# A helical minibinder against an Mrr domain

A tyrosine lies among phenylalanines and aliphatic side chains on a largely helical surface of the target, a type IV restriction endonuclease Mrr domain-containing protein. The binder is a 77-residue chain with three helices. All structures and binding outcomes here come from computation, not experiment.

Target: MQEFKVERIIKEWFKKRGYIVEEEFLGPGGNKIDMRARKNQEQWIVEAKGDYDRNTAQYQVNFDTGIGQLVKSISTVNENISYAICIPFTRTEQHKRLSYRLILPKYSESIVFERLNINLILIRDDRSVEVVESKNVRKFLKNLKKSQKS

Starting binder: MDLSLEEVRRRLAAAGHPLLSLPADATEDEFYSALMDAKELAYVMEAVRSGESSEEARRRFARQADRILAELRASSS

In silico complex, binder last:
Amino acid sequence: MQEFKVERIIKEWFKKRGYIVEEEFLGPGGNKIDMRARKNQEQWIVEAKGDYDRNTAQYQVNFDTGIGQLVKSISTVNENISYAICIPFTRTEQHKRLSYRLILPKYSESIVFERLNINLILIRDDRSVEVVESKNVRKFLKNLKKSQKS
Amino acid sequence: MDLSLEEVRRRLAAAGHPLLSLPADATEDEFYSALMDAKELAYVMEAVRSGESSEEARRRFARQADRILAELRASSS
């Protein structure tokens, strides 16, 4: 799934849930941010990354770059600001194609997602949206790692 | 020496993102040090992508670093 489609899907998903969506805005310290979604006092800051069909190393670089872009934008740790990286993510564990499923298990021991309120937003094959909340990311990645070793 | 975008990408791919590699038993000082390292790396990547000097980006970040760290620590307490 190309990145522009990931962006479109997540933008529409937030809009349908009553959020006001802003794109390419300047955050604290003049940092460009791909997307901000706001509703009442809640705020989401989202970085979207698409598929890359060339090699596994490029998937890791895309994910790590996305996290770096979010981290650049974090000026405070606040329960009302949710950060997210949004990626295409198949429901099946079958390894027919390269995907973020191959690189994510290496981060199964990280505390970073829960400490910085960084969520995973998964775009499934049917274009449905699943949110892995920051407090559950480590458990999700550990389960993913176990399923790949079996 | 200034780092190219290709070199930064290669280092991320080879070592993993410093922050994401931080273990669950990391101390508060280790956590904030890794967080500041990750922020600096993101500034350097952006500067190189825009054709700016990575050395200038590091200096610009350094001028803000104490304020950024203080705000992060205050928001977490």
């Amino acid at each position: 799934m190309q990145e522009f489609k990931v962006e479109r899907i997540i933008k529409e998903w937030f809009k349908k849930r009553g959020y006001i969506v802003e794109e390419e805005f300047l955050g604290p310290g003049g940092n460009k941010i791909d997307m901000r979604a706001r509703k009442n006092q809640e705020q989401w800051i989202v970085e979207a990354k698409g598929d890359y069909d060339r090699n596994t190393a490029q998937y890791q670089v895309n994910f790590d770059t996305g996290i770096g872009q979010l981290v650049k934008s974090i000026s405070t740790v606040n329960e009302n600001i949710s950060y997210a990286i949004c990626i295409p993510f198949t429901r099946t564990e079958q390894h027919k194609r390269l995907s973020y499923r191959l690189i994510l298990p290496k981060y199964s021991e990280s505390i970073v997602f829960e400490r910085l309120n960084i969520n995973l937003i998964l775009i499934r094959d049917d274009r449905s949206v699943e949110v892995v909340e920051s407090k559950n990311v480590r458990k999700f990645l550990k389960n993913l790692k176990k399923s790949q070793k079996s | 020496m200034d780092l190219s975008l290709e070199e930064v990408r290669r280092r991320l791919a080879a070592a993993g993102h410093p922050l994401l590699s931080l273990p669950a038993d990391a101390t508060e000082d280790e956590f904030y040090s890794a967080l500041m390292d990750a922020k600096e790396l993101a500034y350097v990547m952006e500067a190189v992508r825009s054709g700016e000097s990575s050395e200038e980006a590091r200096r610009r970040f350094a001028r803000q670093a104490d304020r950024i760290l203080a705000e992060l620590r205050a928001s977490s307490s």

Mutations always refer to the binder. Each variant is built on the baseline, the best design so far, and compared with it.

## The hydrophobic face and its margins

F31M replaces a helix 2 phenylalanine that packs on target Arg115 and Leu116. Predicted affinity falls. Methionine reaches the same pair, but the binder's salt bridge to Arg115 is lost as nearby contacts shift. A rigid ring may brace this region better than a flexible chain.

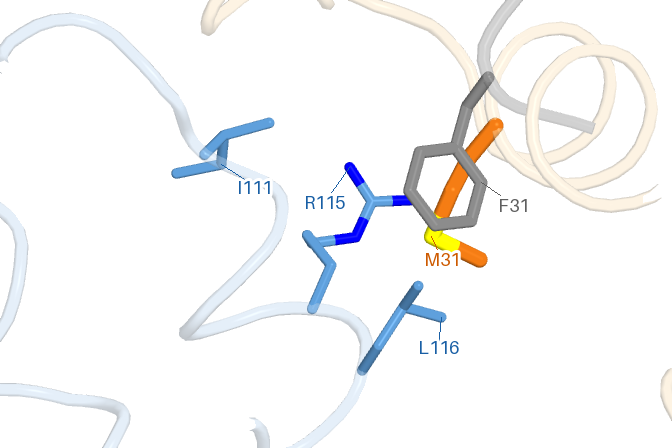
F31M beside target Ile111, Arg115 and Leu116, with the old side chain gray, the new one orange and the target blue. Each close-up shows one of several predicted models, with close polar atoms joined by dashes; the text goes by what most predictions agree on, which may be fewer bonds.

E71D shortens a helix 3 glutamate that only grazes target Ser75. The ranking holds steady, and the baseline stays. Aspartate keeps both the charge and the marginal contact.

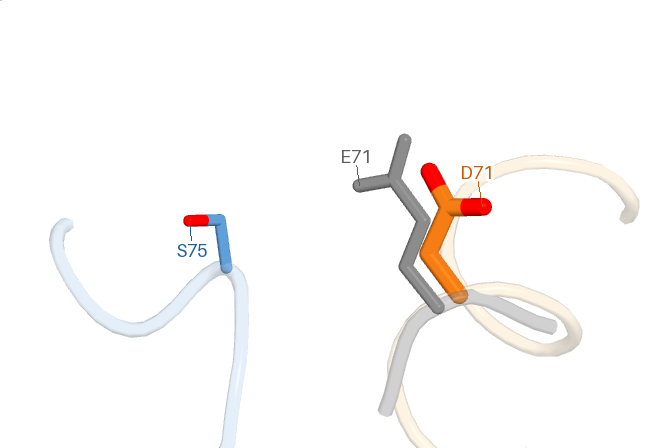
E71D near target Ser75.

L20D changes a helix 1 leucine that nestles against target Phe63, Asp64, Ile67, Tyr107 and Phe113, with a backbone hydrogen bond to Ser110. By the model, this variant is far less likely to bind. It cannot be placed reliably on the target. Burying a carboxylate in a mostly nonpolar pocket, next to another aspartate, is probably too costly.

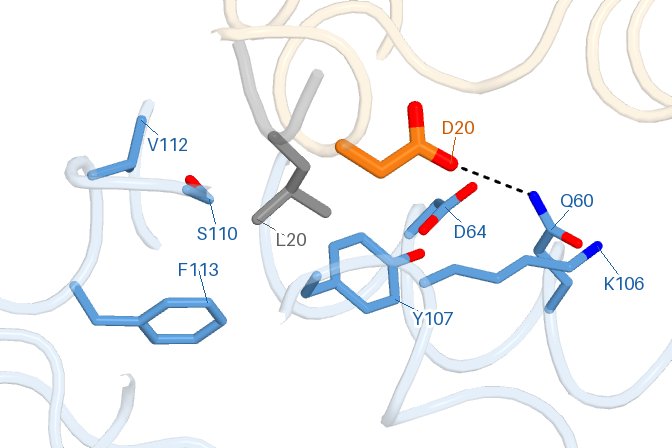
L20D among target residues including Asp64, Tyr107 and Phe113.

E28W swaps out the helix 2 glutamate that pairs with target Arg115. Predicted affinity is about the same, so Glu28 stays. Tryptophan lies against the arginine, and that packing may compensate for the missing salt bridge.

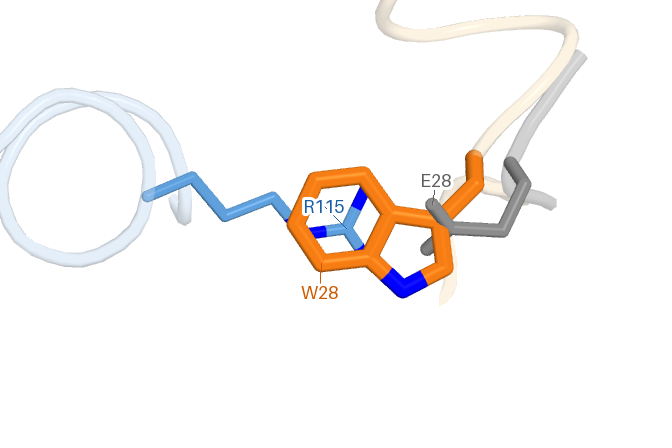
E28W beside target Arg115.

## Helices 2 and 3

Y32G+K39Y+A42W+M45T alters helix 2. Tyr32 skims target Arg115, while Lys39 hydrogen-bonds to the backbone of target Val71, Lys72 and Ile74. Ala42 rests on target Gly68 and Lys72, and Met45 on target Thr65. The combination ranks lower. Tyr39 trades the lysine's hydrogen bonds for one to the target's Ser75 backbone, Trp42 reaches target Leu26 but leaves Gly68, and Gly32 and Thr45 make no lasting contact. Any of these could be responsible, as could glycine's tendency to weaken a helix.

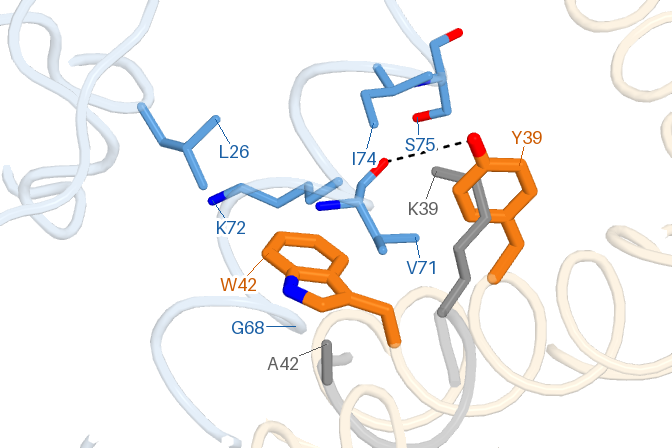
K39Y and A42W near target Leu26, Val71, Lys72 and Ser75.

L72A trims a helix 3 leucine that brushes the target loop from Ile74 to Val77. The model sees little difference, and the baseline stands. Alanine loses touch with the loop, suggesting that this light contact contributes little.

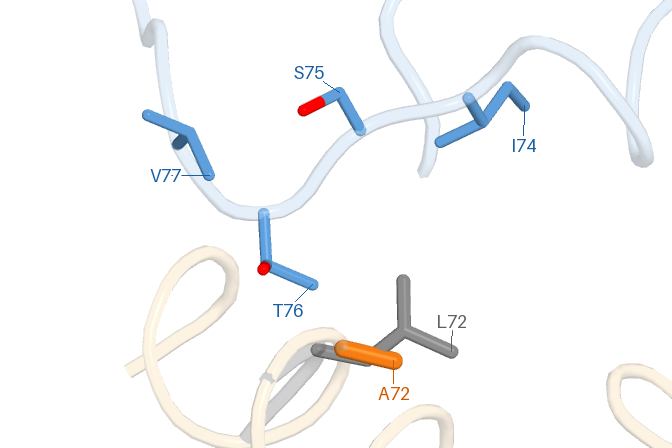
L72A opposite target Ile74 to Val77.

R9I+L19F+E46N+L72F spans all three helices. Arg9 packs on target Val61 and Leu19 on target Val71 and Val112, while Glu46 and Leu72 lightly touch target Lys72 and the Ile74 loop, respectively. Predicted affinity hardly moves, and the set is dropped. Both phenylalanines reach target Leu116 and Asn46 settles on Lys72, but Ile9 only grazes Val61 and binder Leu35 loses Leu116. Gains and losses may cancel.

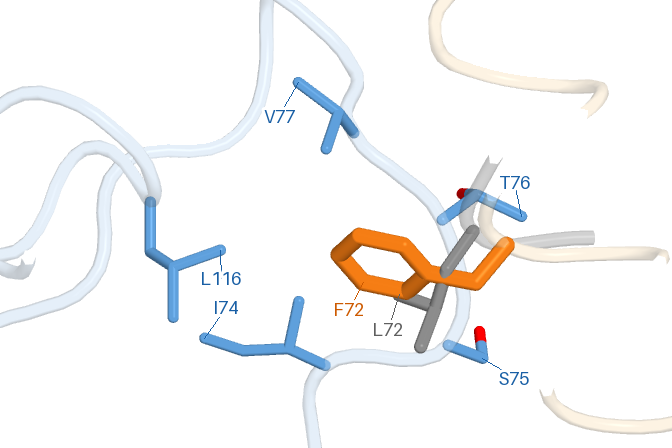
L72F beside target Ile74, Val77 and Leu116.

Y32R puts a positive charge in place of the tyrosine at the edge of target Arg115. It is expected to reduce affinity. The new arginine finds no steady partner, and two hydrogen bonds elsewhere disappear. Repulsion from Arg115 or lost support within the binder is possible, but the contacts do not settle the cause.

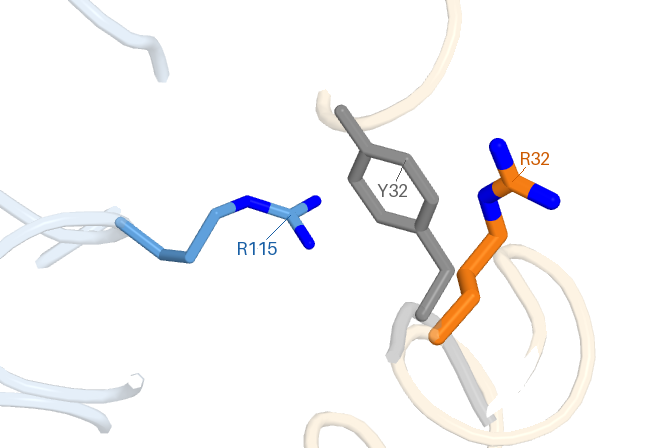
Y32R near target Arg115.

## The connecting loop and the central groove

P23T+E28D changes a loop proline that barely meets target Glu109 and Ile111, along with the glutamate bridging to target Arg115. Predicted affinity rises sharply, and this becomes the baseline. Thr23 packs on Glu109, Asp28 keeps the salt bridge, and binder His17 moves from target Asp64 to pack and hydrogen-bond with Tyr107. A freer loop or a shorter bridge may seat the binder better, though neither mutation is tested alone.

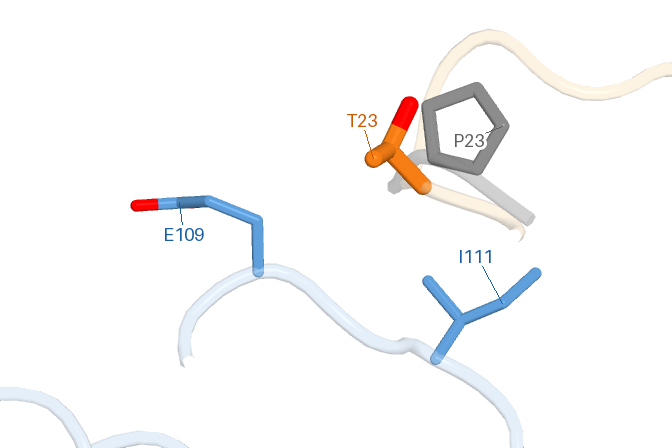
P23T beside target Glu109 and Ile111.

A13G+L72M alters Ala13, which touches target Val61, and Leu72, now packed on target Ile74 and Ser75. The variant ranks level with the baseline and is not kept. Glycine's backbone hydrogen-bonds to target Thr65, perhaps offsetting the lost methyl group, while methionine reproduces leucine's contacts.

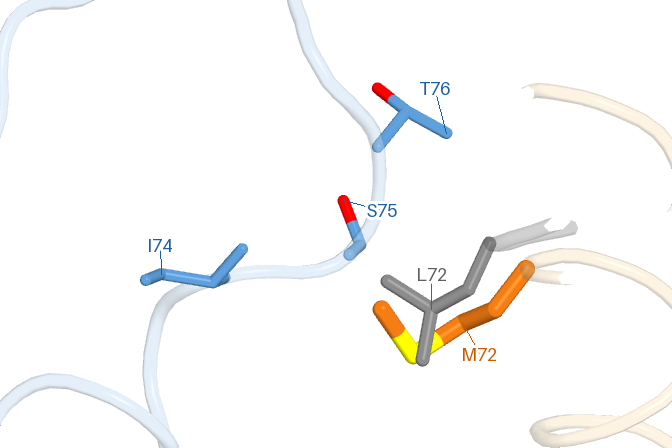
L72M against target Ile74, Ser75 and Thr76.

L12V+A24E+A38L+S50R comes next. Leu12 packs on target Thr65 and Gly68, Ala24 grazes target Glu109 and Ile111, Ala38 barely reaches target Gly68 and Val71, and Ser50 has no steady contact. Together they are expected to enhance affinity, and all are carried forward. Leu38 fills space over target Ile67, Gly68 and Val71, while the smaller Val12 keeps only Thr65. Binder Glu24 packs on Ile111 and forms a salt bridge with target Arg138, and Arg50 pairs with the target's own Glu24. Better filling and complementary charges are both plausible contributors.

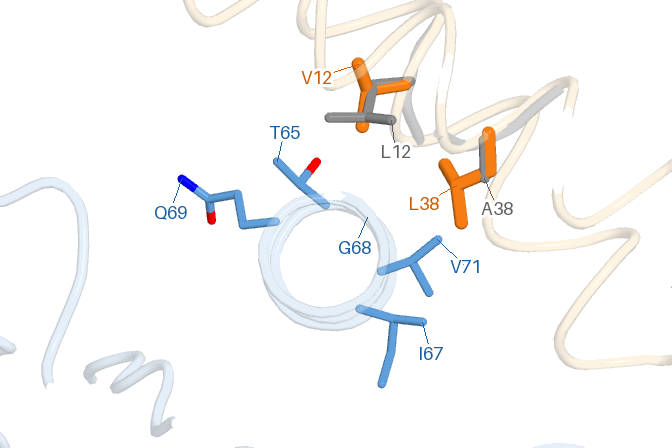
A38L and L12V around target Thr65, Ile67, Gly68 and Val71.

## Around target Lys72 and Gly68

Y43F removes the hydroxyl from a helix 2 tyrosine that scarcely touches target Lys72. Binding is about as likely as before, by the model, so the baseline is unchanged. Phenylalanine is just as peripheral, and the hydroxyl seems dispensable.

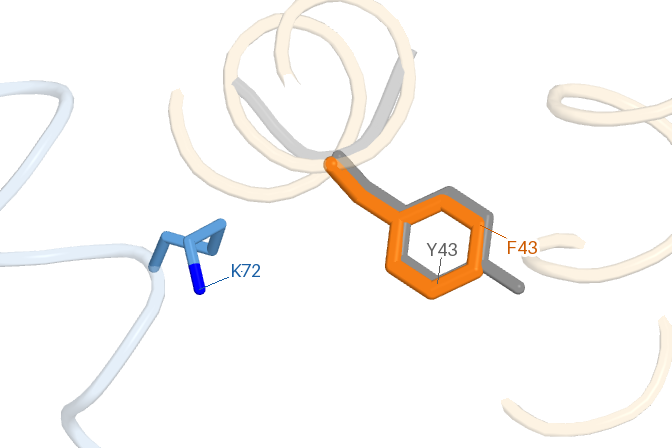
Y43F near target Lys72.

R9N+L19T+A42V+E46R replaces Arg9, now only skimming target Thr65, and Leu19, which packs on target Val112. It also changes Ala42 and Glu46, both against target Lys72, the latter through a salt bridge. Predicted affinity falls steeply. Thr19 loses its contact, Arg46 brings a like charge close to Lys72, Val42 shifts to target Gly68, and Asn9 stays marginal. Charge repulsion and lost nonpolar packing are the likeliest causes, in unknown proportion.

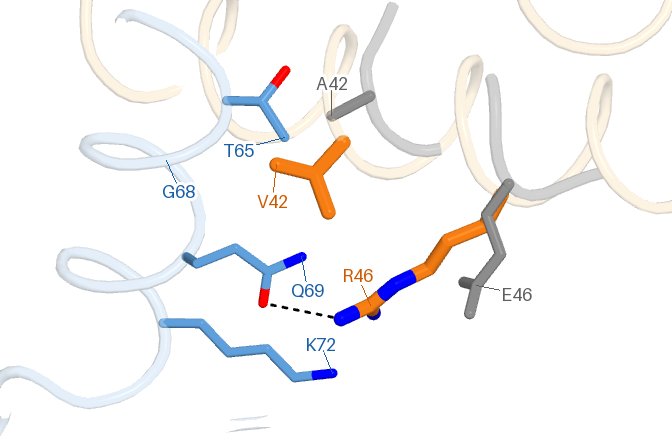
E46R and A42V near target Gly68 and Lys72, with the old binder laid onto the new pose.

R49I changes a helix 2 arginine lying on target Leu26. The ranking is essentially unchanged, and arginine stays. Isoleucine makes the same contact, which apparently needs only a stretch of hydrocarbon.

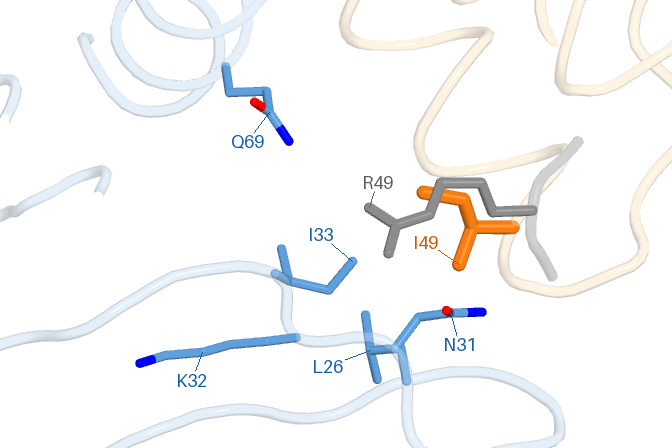
R49I near target Leu26 and Ile33.

L38N substitutes an amide for the leucine covering target Ile67, Gly68 and Val71. The variant ranks far lower. No dependable docked arrangement emerges. Asparagine is close to leucine in size, but would probably bury polar groups without partners, a cost the original alanine also avoids.

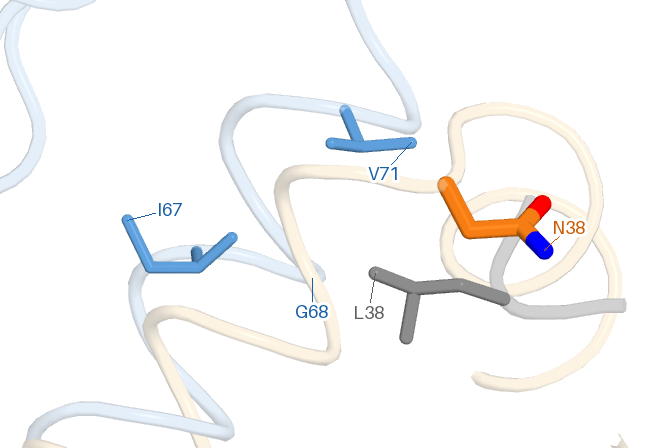
L38N over target Ile67, Gly68 and Val71, with the variant laid onto the earlier design's pose.

## The end of helix 1 and the rim

L19F, now on its own, enlarges the leucine resting on target Val112. The model finds it more likely to bind, and it joins the baseline. The ring spans Val112 and target Leu116, although binder Leu38 loses target Ile67. Wider nonpolar coverage probably explains a gain that was not visible in the earlier combination, on a different baseline.

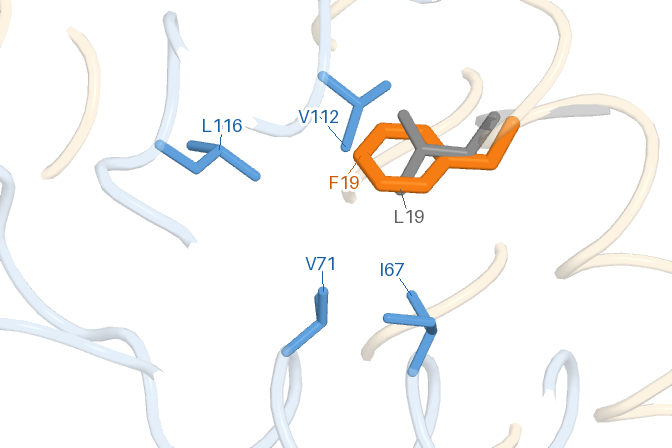
L19F among target Ile67, Val71, Val112 and Leu116.

A13P+E24N+M45E+L72E changes Ala13 on target Val61, Glu24 on target Ile111 and Arg138, Met45 on target Thr65 and Gln69, and Leu72 on target Ile74 and Ser75. Predicted affinity falls. Pro13 loses contact, Asn24 gives up the salt bridge, and Glu72 barely reaches its neighbors, while Glu45 trades packing for a hydrogen bond to Gln69. The loss may be spread over these sites, and proline could also distort helix 1.

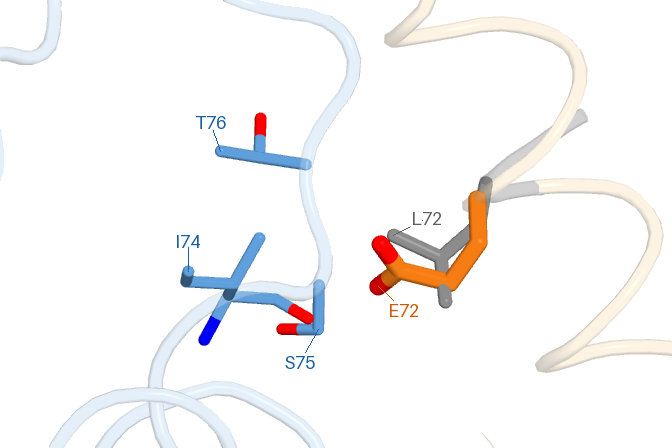
L72E opposite target Ile74, Ser75 and Thr76.

F19Y+E24T adds a hydroxyl to the ring on target Val112 and Leu116 and replaces the glutamate paired with target Arg138. This variant ranks lower. Tyr19 keeps both contacts, while Thr24 holds Ile111 but no longer reaches Arg138. Either that loss or a hydroxyl in nonpolar surroundings could account for the drop.

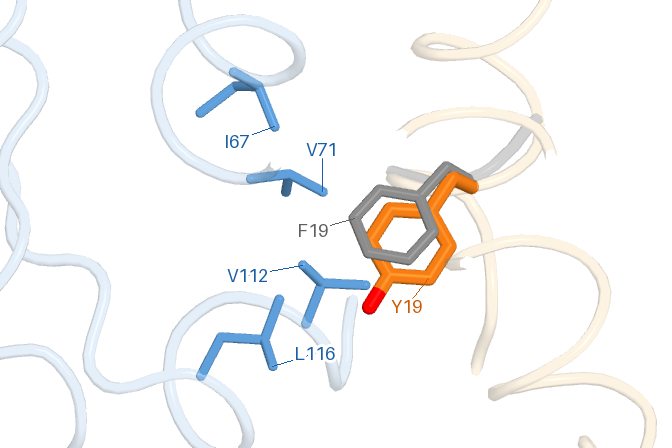
F19Y among target Ile67, Val71, Val112 and Leu116.

E24Y+S76V changes the same glutamate, along with a helix 3 serine that grazes target Val77. Predicted affinity stays level, and the baseline is retained. Tyr24 spreads over target Glu109, Ser110, Ile111 and Arg138 and hydrogen-bonds to Glu114, while Val76 packs on Val77. These contacts may make up for the salt bridge.

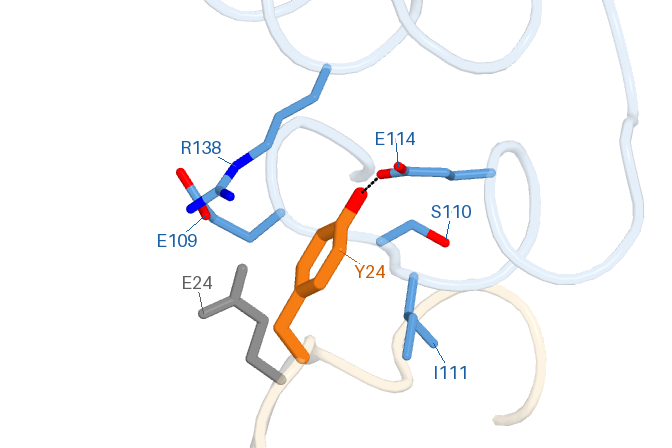
E24Y beside target Glu109, Ser110, Ile111, Glu114 and Arg138.

## The whole interface

The best design carries L12V+L19F+P23T+A24E+E28D+A38L+S50R. It ranks far higher than the start, and its interface is predicted with confidence.

Final binder: MDLSLEEVRRRVAAAGHPFLSLTEDATDDEFYSALMDLKELAYVMEAVRRGESSEEARRRFARQADRILAELRASSS

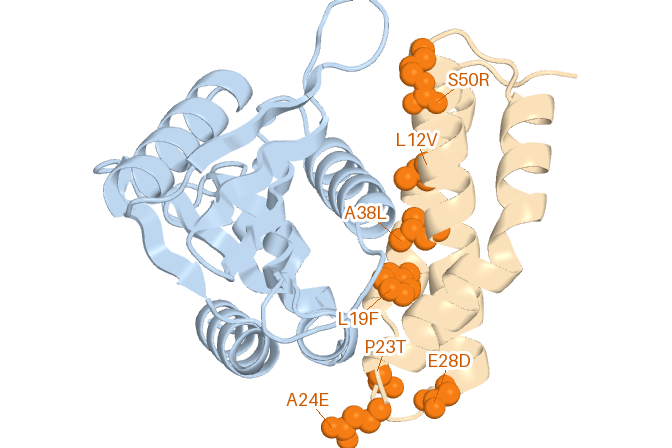
The final complex, with the target pale blue, the binder pale orange and side chains that differ from the start as orange spheres.

The predictions favor a nonpolar core. Binder Leu20 fills the pocket formed by target Phe63, Ile67, Tyr107 and Phe113, and Leu38 covers target Gly68 and Val71. Phenylalanine is preferred over leucine at binder position 19 and over methionine at 31, with both rings meeting target Leu116.

Around this core, the favored design places acidic residues at binder positions 24, 28 and 46, facing target Arg138, Arg115 and Lys72, though large aromatics appear able to stand in at 24 and 28. It also has Thr23 in the loop, His17 on target Tyr107 and Lys39 bonded to the target backbone, none tested singly. Binder positions 43, 49, 71 and 72 tolerate modest changes.

Above all, the predictions argue against charged or polar side chains at binder positions 20 and 38. They also disfavor arginine at 32 and, on the weaker evidence of combined mutations, a positive charge at 46, polar groups at 19 and short polar residues at 24.